Side-chain swaps in a minibinder against a Brachyspira acetyltransferase

The surface covered by the binder on this GT family acetyltransferase from Brachyspira spanned a polar loop near the N terminus, strands bearing aromatic and aliphatic side chains, and neighbouring helices and loops rich in charged residues. All structures were predicted, and each verdict on binding was computed from the modelled interface rather than measured.

Target sequence: MEIELIESIDSSNYNEEIIKDSFNIRENWSLKESLNNNKIKKNLYDIKKDNIHIGVCLSWLLEEFTYIEYFAIERKYRCMGYGSAALKKLIKMYDNIILEVVPEDTNDLAYRRVNWYRSLGFYLYNDTYPYPYFLDNGEVTFIDFRLMSSNELTSYEYKKIVNLLHKNIYNLY

Starting binder sequence: GAREEFERLVRRLNEIVEELFDLYMRGLGKSPRAKALLRELLAIFLRAMYLINGRGVQPTPEERYIIQLGIIMITPKYGAQ

The 81-residue binder had three helices and a C-terminal tail. Each mutant was compared with the parent sequence, meaning the best design up to that point.

The first mutant combined K to R at position 35, I to F at position 71 and P to T at position 76, and ranked level with the parent sequence. The phenylalanine on helix 3 reached beyond target I143 to Y133 and T141, while helix 2 lost a salt bridge to target E27 and the tail lost a backbone hydrogen bond to target N24. Gains and losses may have cancelled, and no swap was kept.

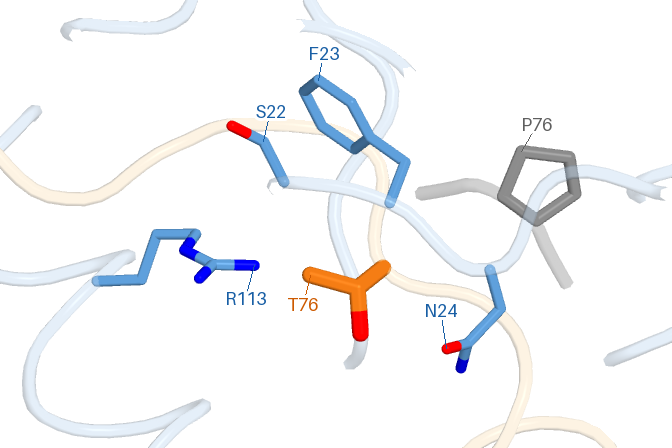
P to T at position 76 near target F23 and N24, with the old binder overlaid on the new pose, the old side chain gray, the new one orange and target residues blue. Here and below, any dashes link polar atoms that lie close in one sampled model; the text goes by what most predictions agree on, which may be fewer bonds.

Swapping T to S at position 75 left the prediction essentially unchanged. In the tail, threonine had rested against target Y131 and F145, which serine, one methyl group smaller, only grazed. That packing seemed dispensable, though threonine stayed.

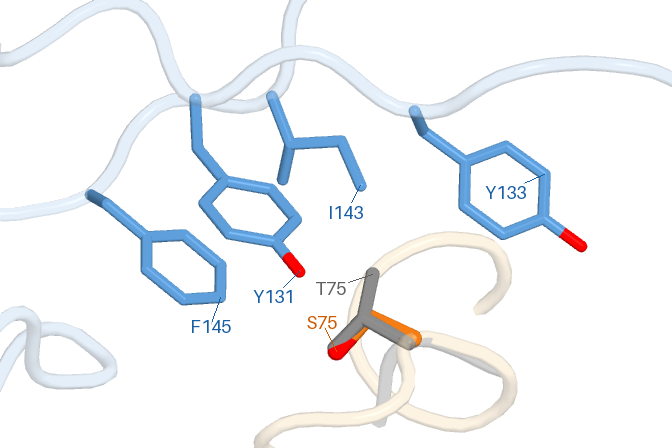
T to S at position 75, with target Y131, Y133, I143 and F145.

With L to R at position 42, the binder came out far ahead in the prediction and became the parent sequence. The leucine on helix 2 had only skimmed target Y133 and D136. Arginine lay near the like-charged target R26, so its own contacts did not explain the gain. Elsewhere, contacts were both lost and made, including a new hydrogen bond from binder Y24 to target N24.

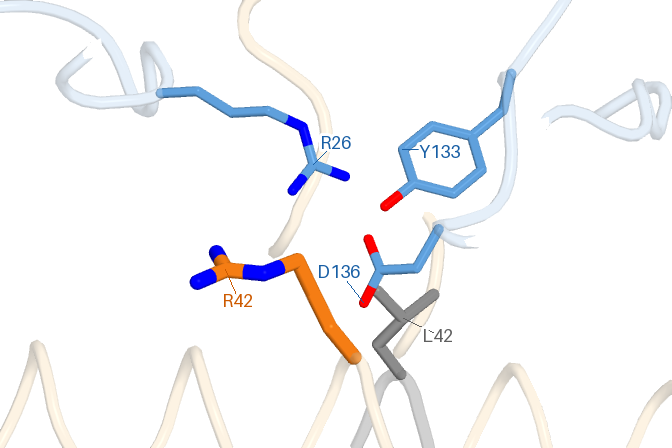
L to R at position 42, with target R26, Y133 and D136.

A mutant carrying K to Y at position 30, R to W at position 42 and Q to K at position 68 ranked far lower and was discarded. Binder K30 had hydrogen-bonded to the backbone of target K20 and F23, but the mutant could not be placed reliably on the target, leaving no contacts to compare and no single swap to blame.

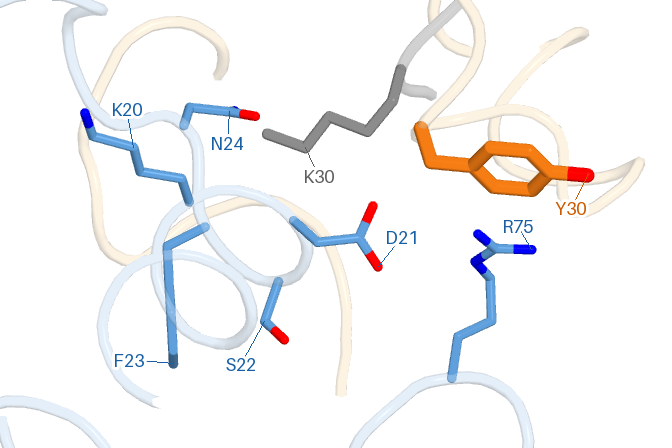
K to Y at position 30, with target K20 through N24 and R75.

On its own, K to L at position 30 made no appreciable difference and was not adopted. Leucine, in the loop after helix 1, still leaned on target D21 but could not donate lysine's hydrogen bonds, suggesting that they contributed little.

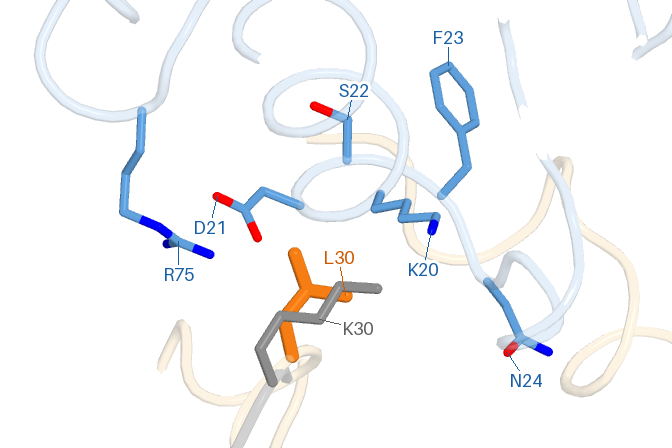
K to L at position 30, beside target K20, D21 and F23.

The swap of L to N at position 46 ranked higher and was carried forward. Leucine on helix 2 had lain against target L135 and N137, whereas asparagine hydrogen-bonded to both the side chain and backbone of target D136. A small amide probably suited this polar loop better than a hydrocarbon. Binder K30 and R42 also gained hydrogen bonds to target N24.

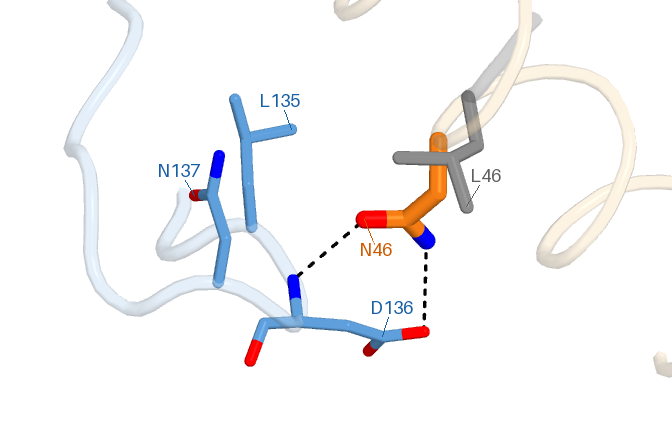
L to N at position 46, with target L135, D136 and N137.

Changing T to Y at position 75 was expected to give a weaker binder, so threonine remained. Tyrosine still contacted target Y131 and F145, but binder K77 lost its packing against those same rings. The bulkier side chain may have crowded the lysine out of place.

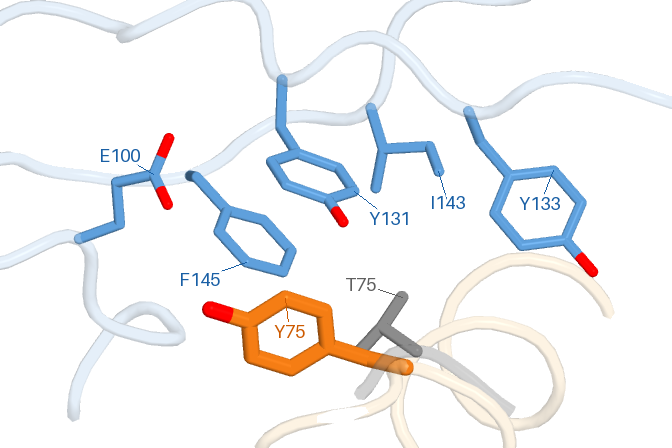
T to Y at position 75, with target E100, Y131 and F145.

The mutant with F to V at position 45 came out ahead in the prediction and replaced the parent sequence. Phenylalanine on helix 2 had covered target Y133, L135 and T141, while valine merely brushed L135. However, binder N53 gained a hydrogen bond to target E139, and binder Q68 settled against target I143. Removing the ring perhaps let the surrounding surfaces fit more closely.

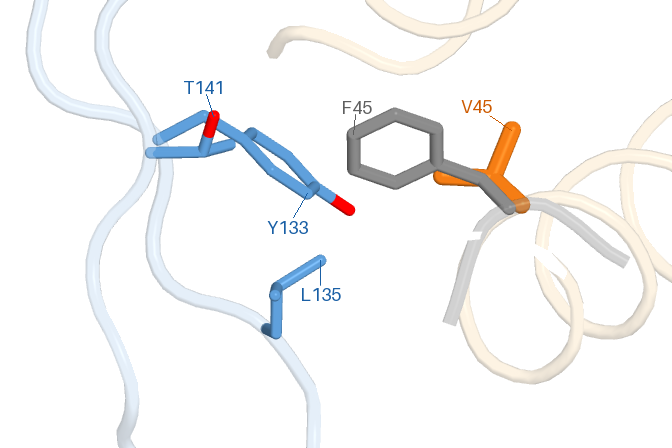
F to V at position 45, with target Y133, L135 and T141.

Together, Y to Q at position 24, Q to K at position 68 and Y to L at position 78 ranked lower and were dropped. Replacing the tyrosines, on helix 1 and in the tail, removed hydrogen bonds to target N24 and N107, and the new lysine scarcely reached target I143. Binder F21 and M25 also lost contact with target L109. Any of these losses could have contributed.

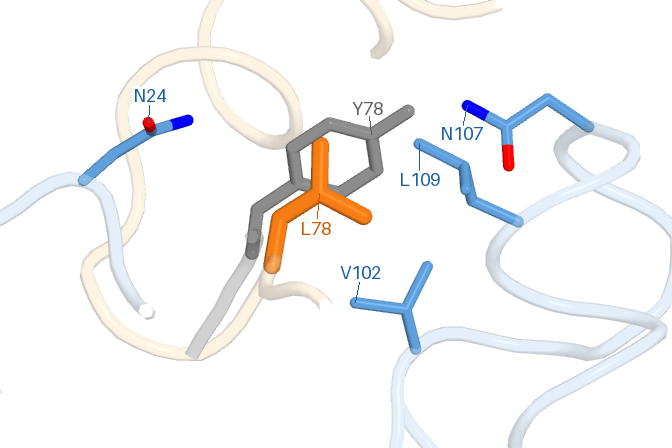
Y to L at position 78, with target N24, V102, N107 and L109.

The ranking held steady after N to K at position 53, and asparagine was retained. On helix 2, a hydrogen bond to target E139 gave way to packing against target L135 and a bond to the backbone of target V140, apparently an even trade.

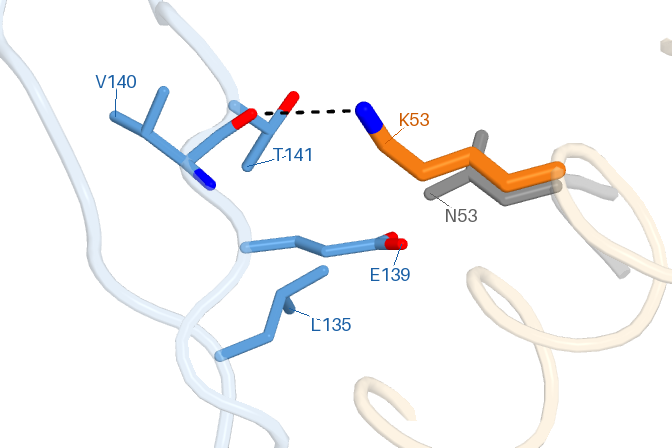
N to K at position 53, with target L135, E139 and V140.

Swapping R to P at position 42 produced a near tie, leaving arginine in place. Proline made no lasting target contact, giving up a hydrogen bond to the backbone of target N24 but also avoiding repulsion from target R26. The earlier gain here may therefore have owed more to removing leucine than to adding arginine.

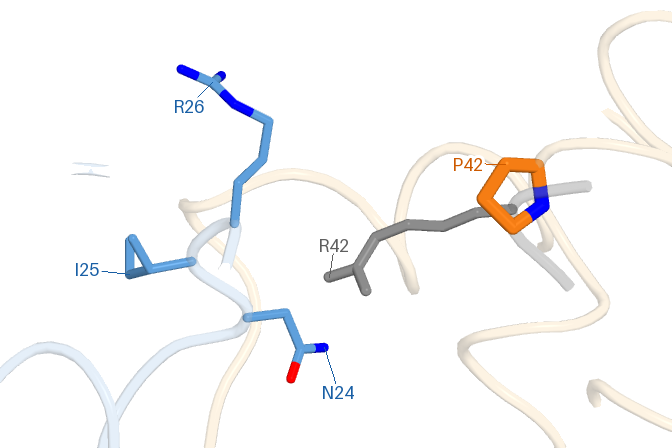
R to P at position 42, with target N24, I25 and R26.

Combining F to Y at position 21, Y to F at position 24 and A to N at position 80 ranked about the same, and the set was not kept. On helix 1, a hydrogen bond to the backbone of target D108 appeared as one to target N24 disappeared. In the tail, asparagine added packing against target F23 and R113, without a net benefit to the mutant.

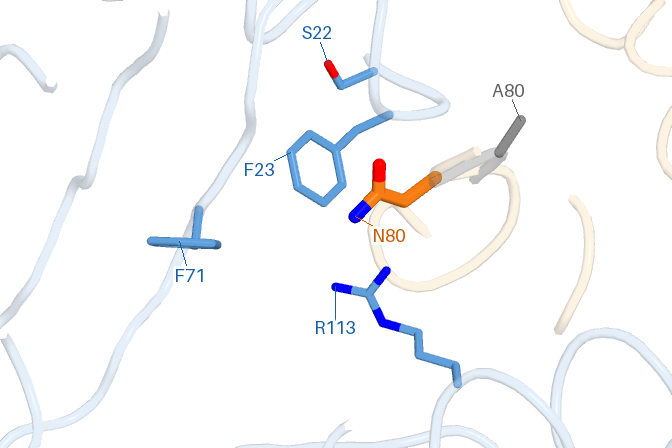
A to N at position 80, with target S22, F23 and R113.

The swap of M to S at position 73 was neutral in the prediction and was set aside. Both residues hydrogen-bonded from helix 3 to target N24 through their backbone, which probably explained why the side chain mattered little.

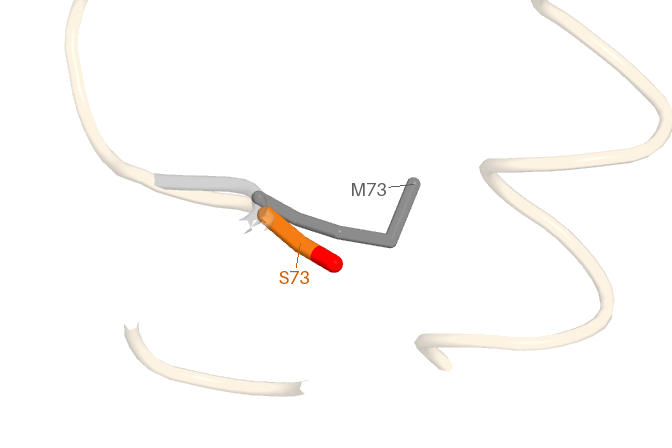
M to S at position 73, with no target residue near enough to be drawn.

With F to N at position 21, the binder was expected to be neither stronger nor weaker. Ring packing against target N107 and L109 was exchanged for a hydrogen bond to N107, so this patch seemed to accept either chemistry. The parent sequence stood.

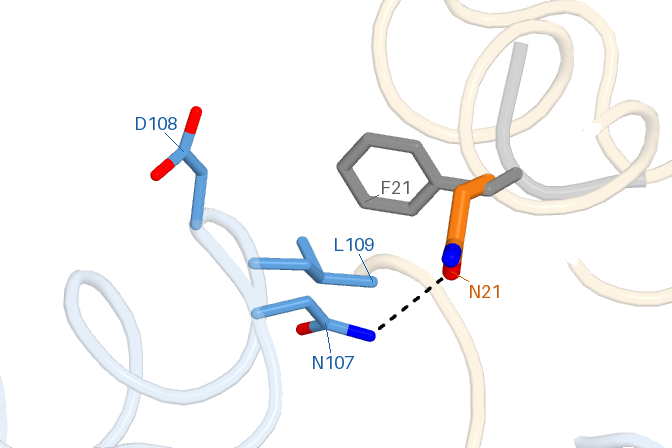
F to N at position 21, with target N107, D108 and L109.

A mutant bearing K to D at position 30, M to W at position 49 and T to V at position 75 came out behind in the prediction and was rejected. Aspartate formed a salt bridge with target R75 but lost lysine's contacts with target K20, D21, F23 and N24. Tryptophan on helix 2 extended its packing to target T141, and valine to target Y133. The charge reversal or the added bulk might have been responsible, but neither was tested alone.

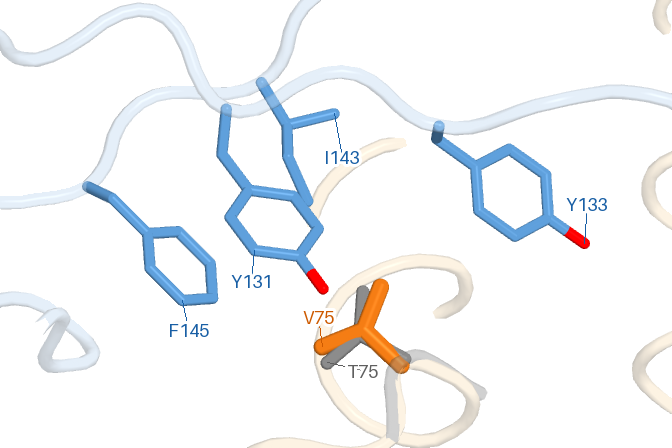
T to V at position 75, with target Y131, Y133 and F145.

Introducing L to H at position 38, G to H at position 54 and I to L at position 74 gave a mutant that ranked higher, and all three were kept. On helix 2, binder H54 hydrogen-bonded to target E139 where glycine had offered no stable contact, while binder H38 largely withdrew from target N24. Binder L74 met target Y133 as isoleucine had, and binder R42 gained a salt bridge to target D136. The new bonds to acidic residues plausibly helped, although no swap could be credited individually.

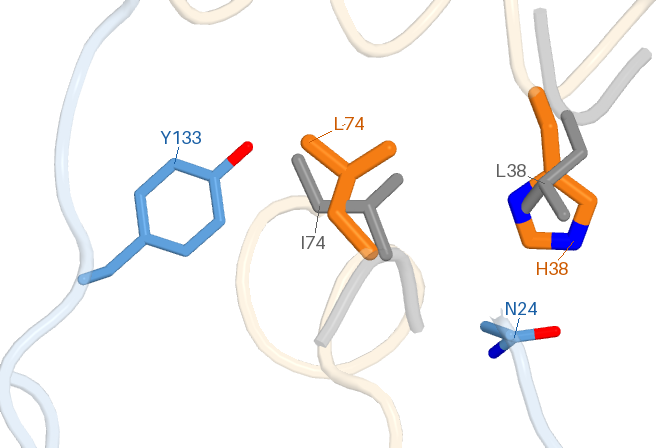
I to L at position 74 and L to H at position 38, with target N24 and Y133.

This mutant was the best design overall. Differing from the start by H38, R42, V45, N46, H54 and L74, it had a confidently predicted interface and was expected to be a far stronger binder.

Final binder sequence: GAREEFERLVRRLNEIVEELFDLYMRGLGKSPRAKALHRELRAIVNRAMYLINHRGVQPTPEERYIIQLGIIMLTPKYGAQ

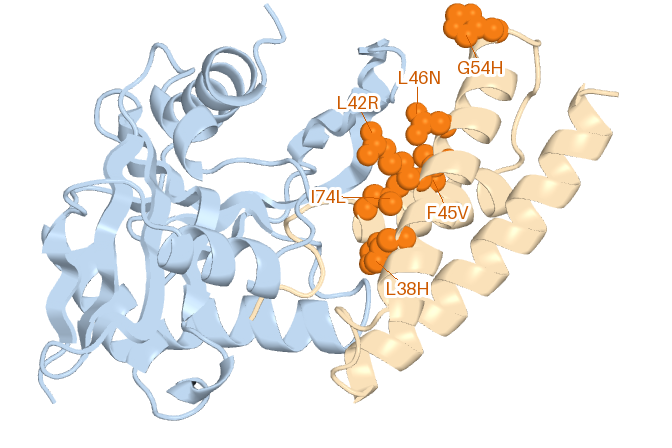
The final complex, with the target pale blue, the binder pale orange and side chains that differ from the start as orange spheres.

Overall, the predictions favored hydrogen-bonding side chains on helix 2 facing target D136 and E139, most clearly asparagine at binder position 46 and possibly histidine at 54. They preferred a small hydrophobic residue to phenylalanine at 45, and arginine to leucine at 42, although proline later served equally well. Aliphatic residues at binder positions 71, 72 and 74 covered target V102, Y133 and I143. In the tail, binder K77, which was never varied, bonded to target Y67, E69 and E100.

Binder positions 21, 30, 53 and 73 tolerated the single swaps tried, whereas position 75 favored a small side chain over tyrosine. On the less certain evidence of combined swaps, the predictions also favored keeping the binder tyrosines at 24 and 78, which bonded to target N24 and N107, and avoiding aspartate or tyrosine at 30, tryptophan at 42 or 49, and lysine at 68.